# Minibinder design against a DNA-binding response regulator

The target is a DNA-binding response regulator.

Target sequence: MNPQRRLRLFATVSHRLFRDALLFQILHNEDIELVGESETGVETLQRLAAVRPGVLLIEENLKDNDGLTIAENALSLHPALSVLLISDTPVNSSRMAIYLESGIKAVISKQQSIQELIKTLFYIRSGQVYLGNWQSTRDRADDALTAYQALSGREREVARLMSQRVAVRDIAEELGVSCKTVHSYKDRIFVKLGFERLPELILFMQRHHQRALP

Starting binder sequence: MKKLKSIKKLSKEEAVEFIRSAMKRAEEVAANSPNGKSISQSDFNELMSDVIFALDAYDDDDDDDDDEEDDELIDAYIAAINFIEEAYPSN

Modelled complex:
Amino acid sequence: MNPQRRLRLFATVSHRLFRDALLFQILHNEDIELVGESETGVETLQRLAAVRPGVLLIEENLKDNDGLTIAENALSLHPALSVLLISDTPVNSSRMAIYLESGIKAVISKQQSIQELIKTLFYIRSGQVYLGNWQSTRDRADDALTAYQALSGREREVARLMSQRVAVRDIAEELGVSCKTVHSYKDRIFVKLGFERLPELILFMQRHHQRALP
Amino acid sequence: MKKLKSIKKLSKEEAVEFIRSAMKRAEEVAANSPNGKSISQSDFNELMSDVIFALDAYDDDDDDDDDEEDDELIDAYIAAINFIEEAYPSN
């Protein structure tokens, strides 16, 4: 009769302390109906058809399974379901793209507040995608800038040349090293800064060039 | 960082077109907003997901050569991200 009045939530969380804190907040929210809970992905899949939640909240690292795999199976069986994935680690652009293509509507880090998680549940229940703090200026900018300042002199030199779109071959010639050596620097720089693709580095360098770069 | 396997592959031209389409939609939504400059959180999330998808789904066959052949992709990506984030500056 009024299904949009309360959000029908199924929660699949293995991590006990986080689970207890989360459920306490959920049970005190008048607009959320907790229609099921489980610590395992297998039980979650078995119960979804009977419970018919609007939103599935699921931890990425469950004790029995990979939560993304469980979410994909759940969405295959219940295409109208909205899924929020809880990640233990920050999510970069490549992982976010994979989650979004899988049909996940939001990913929330355990470092974010439970209030932010609850806000996100209500946002995605209509099927909308929530990126929230995808490019959190505070966390991402501080981490990448700090990491950049910790790069070696040679790593910073390679990063600068790459940000100027100098081809790998030309970088190798300028530095007197092989192209393989330049790619090794590129890989280390990307790992240290948390990037996956060259455009991400270029954008970072453009935004912070005047502030932090030698 | 460990990279998940790409689930769909796009050519450079397809990736650029996805990004430019998102940019065009962002411009239209912002222009039609009350102040002519901003987009909603819902539009921001949808537009950013399209840009993120296009960049990550680009199939460059090998990581070694993407920066030499990707100037158009890089330009499209940077323009789109800057516009979308400026239109929704709370991020």

All structures here are predictions, and each verdict on binding is computed from them rather than measured.

## 1. D67I and E85L

Together, D67I and E85L are expected to neither help nor hurt, so the starting design remains the template for the next substitutions. Binder loop residue 67 only grazes the target as either Asp or Ile. In helix 3, Leu85 gives up the glutamate's salt bridge to target Arg207 and rests against target Thr137. A new hydrogen bond from binder Asn82 to target Gln206 may partly compensate.

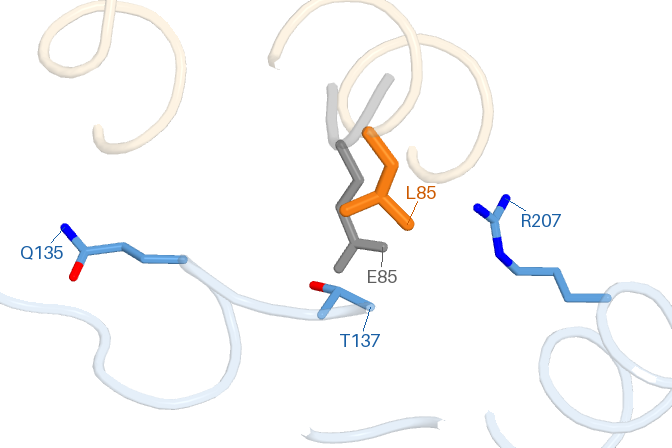
E85L near target Gln135, Thr137 and Arg207, with the old side chain in gray, the new one in orange and target residues in blue. Only one of the repeated predictions is pictured each time, with dashes for its possible hydrogen bonds; a bond that most other predictions lack is treated as absent in the text.

## 2. M1S and Q41E

No real change is expected from M1S and Q41E, and neither is kept. The binder's first residue makes no lasting contact in either form. Glu41, in helix 2, still lies against target Tyr123 and adds packing and a hydrogen bond with target Tyr130. Binder Ser42 loses its hydrogen bond to target Gln128, perhaps cancelling the gain.

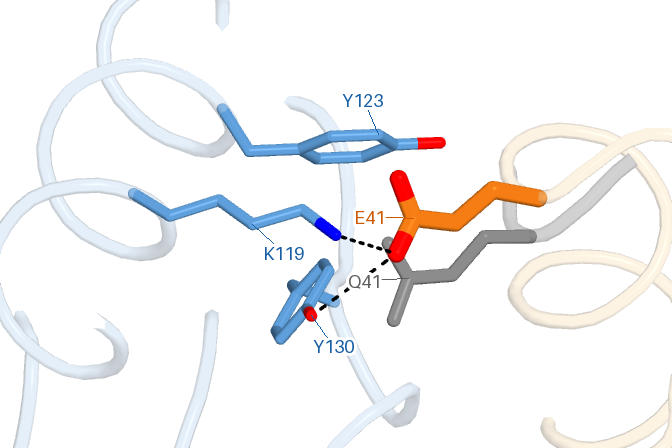
Q41E with target Lys119, Tyr123 and Tyr130.

## 3. K2E, D75N and N91R

The combination of K2E, D75N and N91R is expected to hurt and is dropped. The variant cannot be placed reliably on the target. In the template, binder Lys2 and Asn91 sit at the chain ends with little or no contact, while Asp75 in helix 3 forms a salt bridge with target Arg165. Removing that charge is a plausible cause, though it is not tested alone.

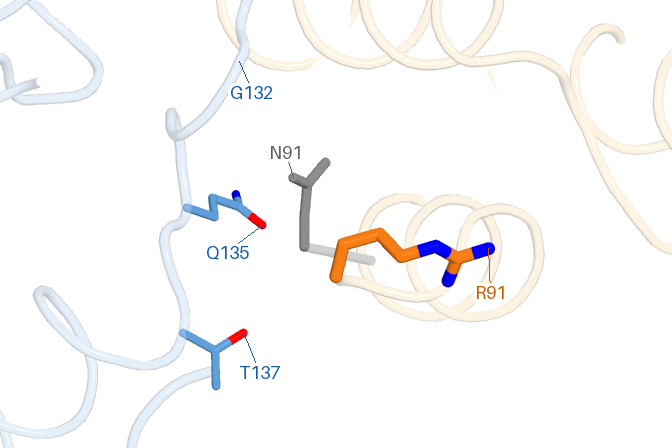
N91R laid onto the template's pose, with target Gly132, Gln135 and Thr137.

## 4. N45K, Y58A and Y77R

N45K, Y58A and Y77R are together expected to hurt, leaving the template unchanged. No dependable binding mode emerges. Binder Asn45, in helix 2, normally hydrogen-bonds to target Tyr123 and the backbone of Val129 and Leu131, an arrangement that a long lysine probably cannot copy. The variant also replaces the helix 3 ring, Tyr77, that covers target Pro199, and trims loop residue Tyr58, which only brushes target Arg197.

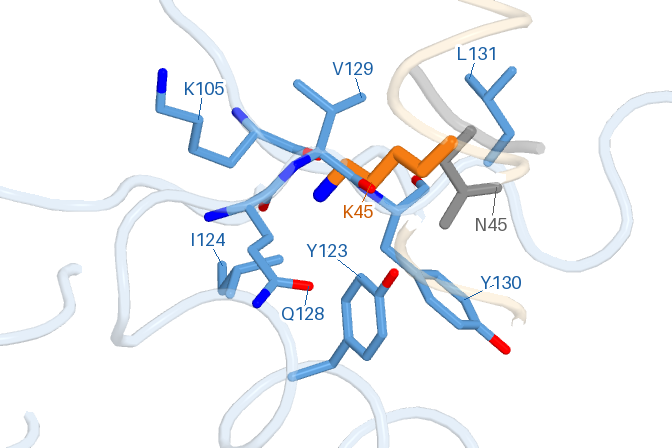
N45K laid onto the template's pose, with target residues including Tyr123, Val129, Tyr130 and Leu131.

## 5. I7L and S42A

With I7L and S42A, predicted binding stays about level, and the template stands. Leu7, in the binder's opening loop, loses the isoleucine's contacts with target Ile98 and Glu101. Ala42, in helix 2, loses the serine's hydrogen bonds to target Tyr123 and Gln128, and binder Asn45 sheds part of its network. The contacts do not explain why these losses cost so little.

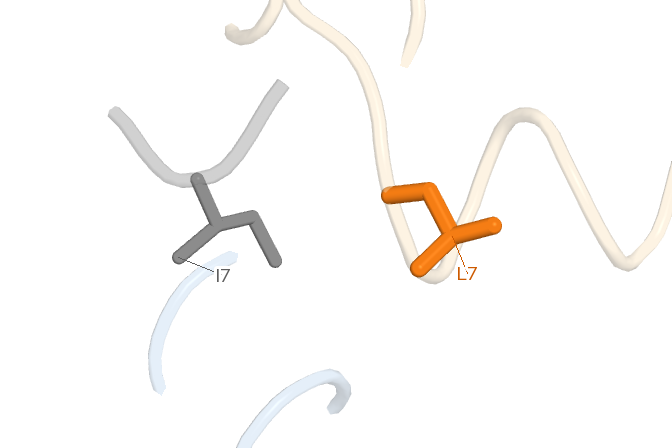
I7L with the old binder laid onto the new pose and no target residue near enough to draw.

## 6. Y58Q and D60E

Y58Q with D60E is expected to help, and this variant becomes the template. Both binder positions lie in the loop after helix 2 and previously only skim target Arg197. Now Gln58 hydrogen-bonds to that arginine, while Glu60 lies along it and forms a salt bridge. Glutamate's extra methylene probably brings the charge within reach, but the two contributions cannot be separated.

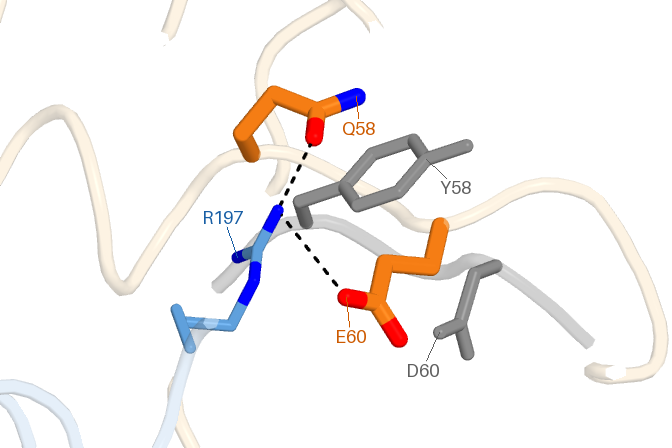
Y58Q and D60E with target Arg197.

## 7. D56H and D71N

The pair D56H and D71N is expected to help, and both are carried forward. In binder helix 2, His56 keeps the aspartate's contacts with target Ser93, Ser94 and Ala97. It hydrogen-bonds to Ser93 in place of the Ser94 backbone and also reaches target Glu196, where a ring plausibly fits better than another negative charge. In helix 3, Asn71 turns a salt bridge with target Arg165 into a hydrogen bond. Binder Leu55 also gains contact with target Glu200.

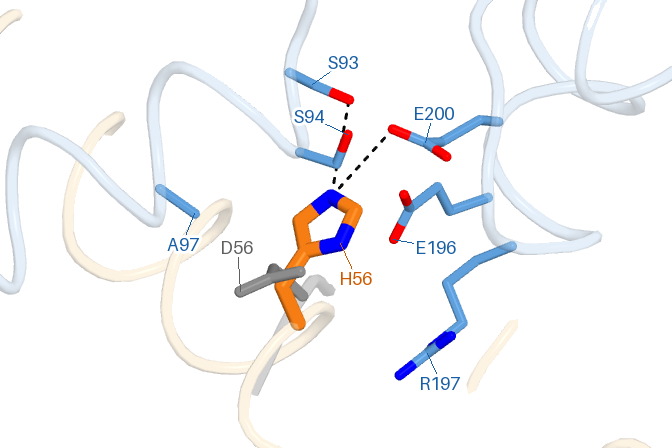
D56H with target Ser93, Ser94, Ala97, Glu196, Arg197 and Glu200.

## 8. D75N and E85R

Combining D75N with E85R is expected to hurt badly, and the template is retained. The prediction finds no convincing complex. Both substitutions remove acids from binder helix 3: Asp75 pairs with target Arg165, and Glu85 with target Arg207. Arg85 would also set like charges side by side. Since variant 1 tolerates losing Glu85, suspicion falls on that repulsion or on D75N, which variant 3 shares.

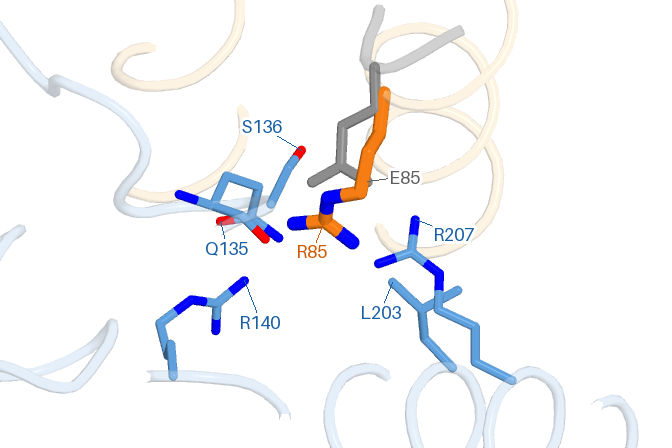
E85R laid onto the template's pose, with target residues including Ser136, Arg140 and Arg207.

## 9. H56K, Q58Y and E60D

H56K, Q58Y and E60D are expected to make little difference and are not adopted. The binder shifts, and its Lys56 leaves target Ser93 and Ser94 to form a salt bridge with target Glu196. Loop positions 58 and 60 return to their starting residues: Tyr58 loses the backbone hydrogen bond with target Arg197, but Asp60 holds the salt bridge. In this setting, the shorter acid appears sufficient.

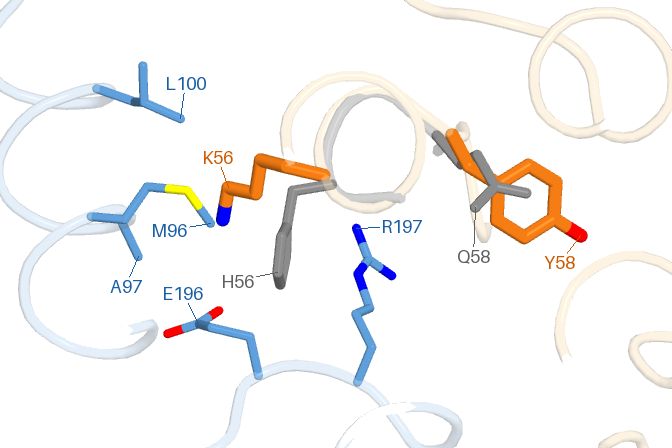
H56K and Q58Y with the old binder laid onto the new pose, near target Met96, Ala97, Leu100, Glu196 and Arg197.

## 10. F44R and F53W

The expected effect of F44R and F53W, both in binder helix 2, is negligible, so the template stays. Arg44, like the phenylalanine, only brushes the region around target Gly132 and Gln135. Trp53 keeps the contact with target Glu101 and adds a hydrogen bond, possibly too exposed to matter much.

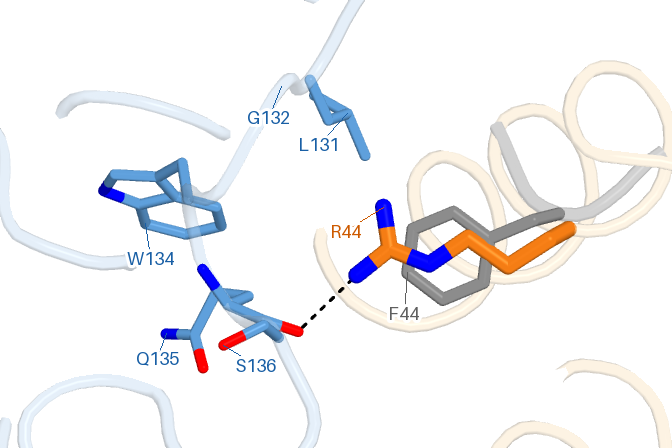
F44R with target Leu131, Gly132, Trp134, Gln135 and Ser136.

## 11. L55F and I78F

Introducing L55F and I78F is expected to hurt severely, and both are discarded. The variant has no trustworthy placement. In the template, Leu55 of helix 2 fits against target Arg197, Pro199 and Glu200, and Ile78 of helix 3 against target Ile202 and Leu203. A rigid ring may be too bulky at either site or both.

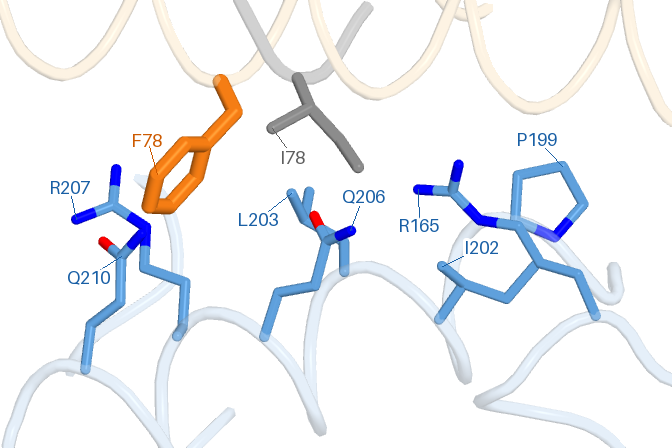
I78F with target residues including Pro199, Ile202, Leu203 and Gln206.

## 12. A26G, Q41E and L73F

Taken together, A26G, Q41E and L73F are expected to help, giving a new template. Binder residue 26, in helix 1, stays out of contact, and Glu41 lies against target Tyr123 as the glutamine does. The clearest difference is in helix 3, where Phe73 reaches target Pro199 and leucine does not, although binder Tyr77 loses contact with target Leu203. Aromatic rings pair well with proline, making L73F a likely contributor, but no variant isolates it.

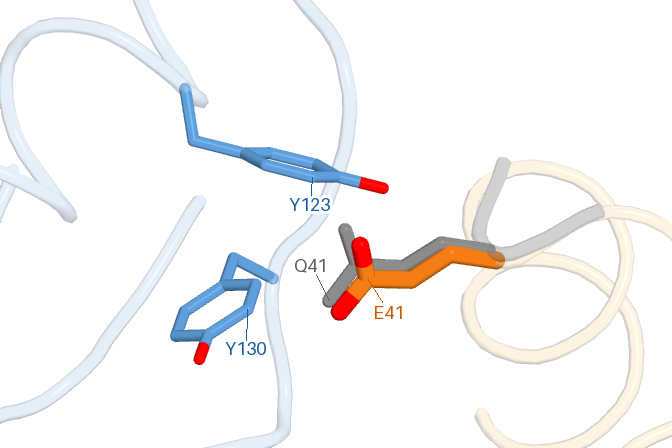
Q41E with target Tyr123 and Tyr130.

## 13. K3S, I7L and S42A

K3S, I7L and S42A leave expected binding essentially unchanged and are set aside. In the binder's opening loop, Ser3 just grazes target Ile98, and Leu7 preserves the contacts with target Ala97, Ile98 and Glu101. Ala42 again gives up the hydrogen bonds to target Tyr123 and Gln128. A new salt bridge from binder Lys2 to target Glu72 may offset this.

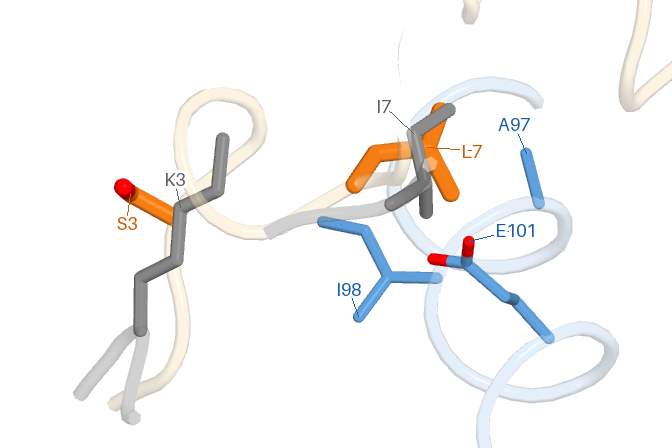
I7L and K3S with target Ala97, Ile98 and Glu101.

## 14. N32A and I81V

Neither gain nor loss is expected from N32A with I81V, and the template carries on. Binder position 32, in helix 1, has no stable contact either way. In helix 3, the smaller Val81 still meets target Leu203. A salt bridge appears between binder Asp65 and target Arg169 without evident benefit.

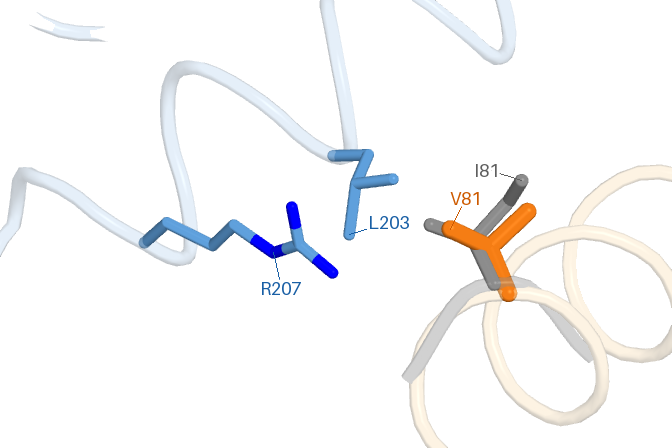
I81V with target Leu203 and Arg207.

## 15. I52M, L55N and Y77N

The set I52M, L55N and Y77N is expected to hurt greatly and is rejected. The binder moves, and Met52 in helix 2 trades target Ala97 for Met96 and Leu131 while keeping Trp134. Binder Asn55 still meets target Arg197 but loses Pro199, Glu200 and the backbone hydrogen bond. Asn77 in helix 3 still touches target Pro199, and binder Ile7 loses target Ala97 and Ile98. Small polar amides probably cover the proline's nonpolar surroundings poorly.

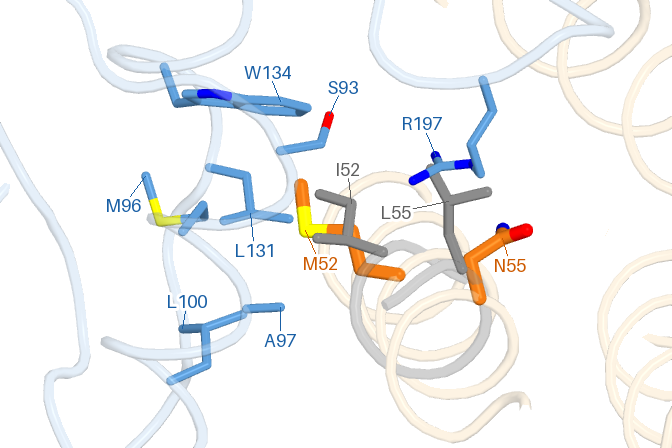
I52M and L55N with the old binder laid onto the new pose, near target residues including Met96, Ala97, Trp134 and Arg197.

## 16. K8F, M48L and F53Y

K8F, M48L and F53Y are expected to hurt as a group, so none is kept. Binder loop residue Phe8 touches target Glu101 but lacks the backbone hydrogen bond made by Lys8, and binder Ile7 slips off target Ala97. In helix 2, Leu48 extends from target Leu131 to Trp134 and Gln135, while Tyr53 remains marginal. A looser opening loop may outweigh the added packing.

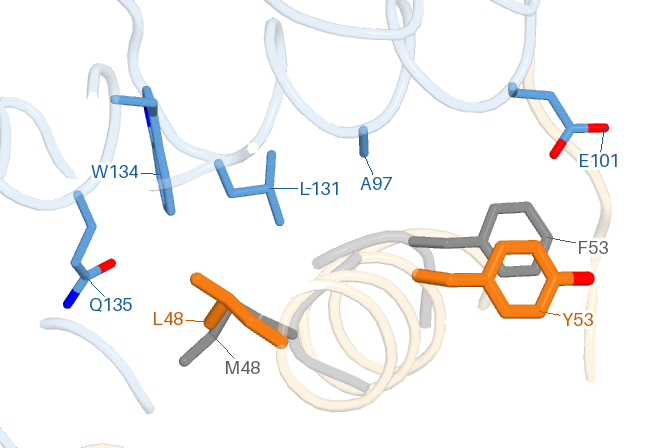
M48L and F53Y with target Ala97, Glu101, Leu131, Trp134 and Gln135.

## The resulting design

Variant 12 is the best overall, carrying A26G, Q41E, D56H, Y58Q, D60E, D71N and L73F. Its interface is modelled with confidence, and it is predicted to bind far better than the starting design.

Final binder sequence: MKKLKSIKKLSKEEAVEFIRSAMKRGEEVAANSPNGKSISESDFNELMSDVIFALHAQDEDDDDDDDEEDNEFIDAYIAAINFIEEAYPSN

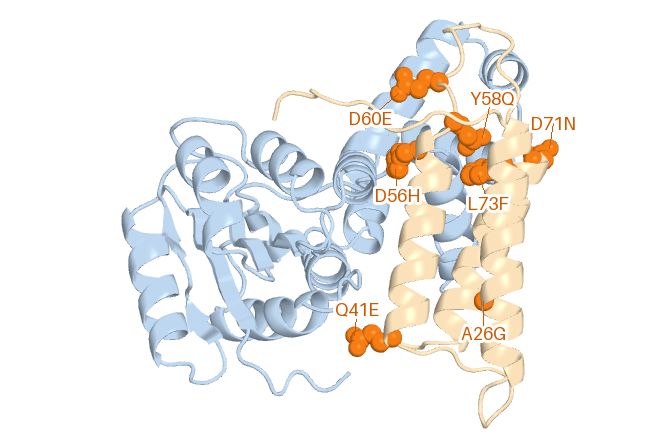
The final complex, with the target in pale blue, the binder in pale orange and side chains that differ from the start as orange spheres.

## What the target wants

The predictions favor nonpolar cover over target Pro199, Ile202 and Leu203, supplied by aliphatic residues at binder positions 55, 74, 78 and 81 and rings at 73 and 77. On helix 2, Ile52 meets target Ala97 and Trp134, Met48 meets target Leu131, and Asn45 offers a short amide to the target backbone at Val129 and Leu131.

Around these patches, the predictions favor acids at binder positions 60, 75 and 85, facing target Arg197, Arg165 and Arg207, although leucine is tolerated at 85. Histidine or lysine suits binder position 56, near target Glu196. Binder positions 7, 42, 44 and 81 accept the alternatives tried.

The changes to avoid, each seen only alongside others, are neutralizing binder Asp75, placing a positive charge at 45, 77 or 85, putting phenylalanine at 55 or 78, and using asparagine at 55 or 77. Replacing Lys8 with phenylalanine also warrants caution.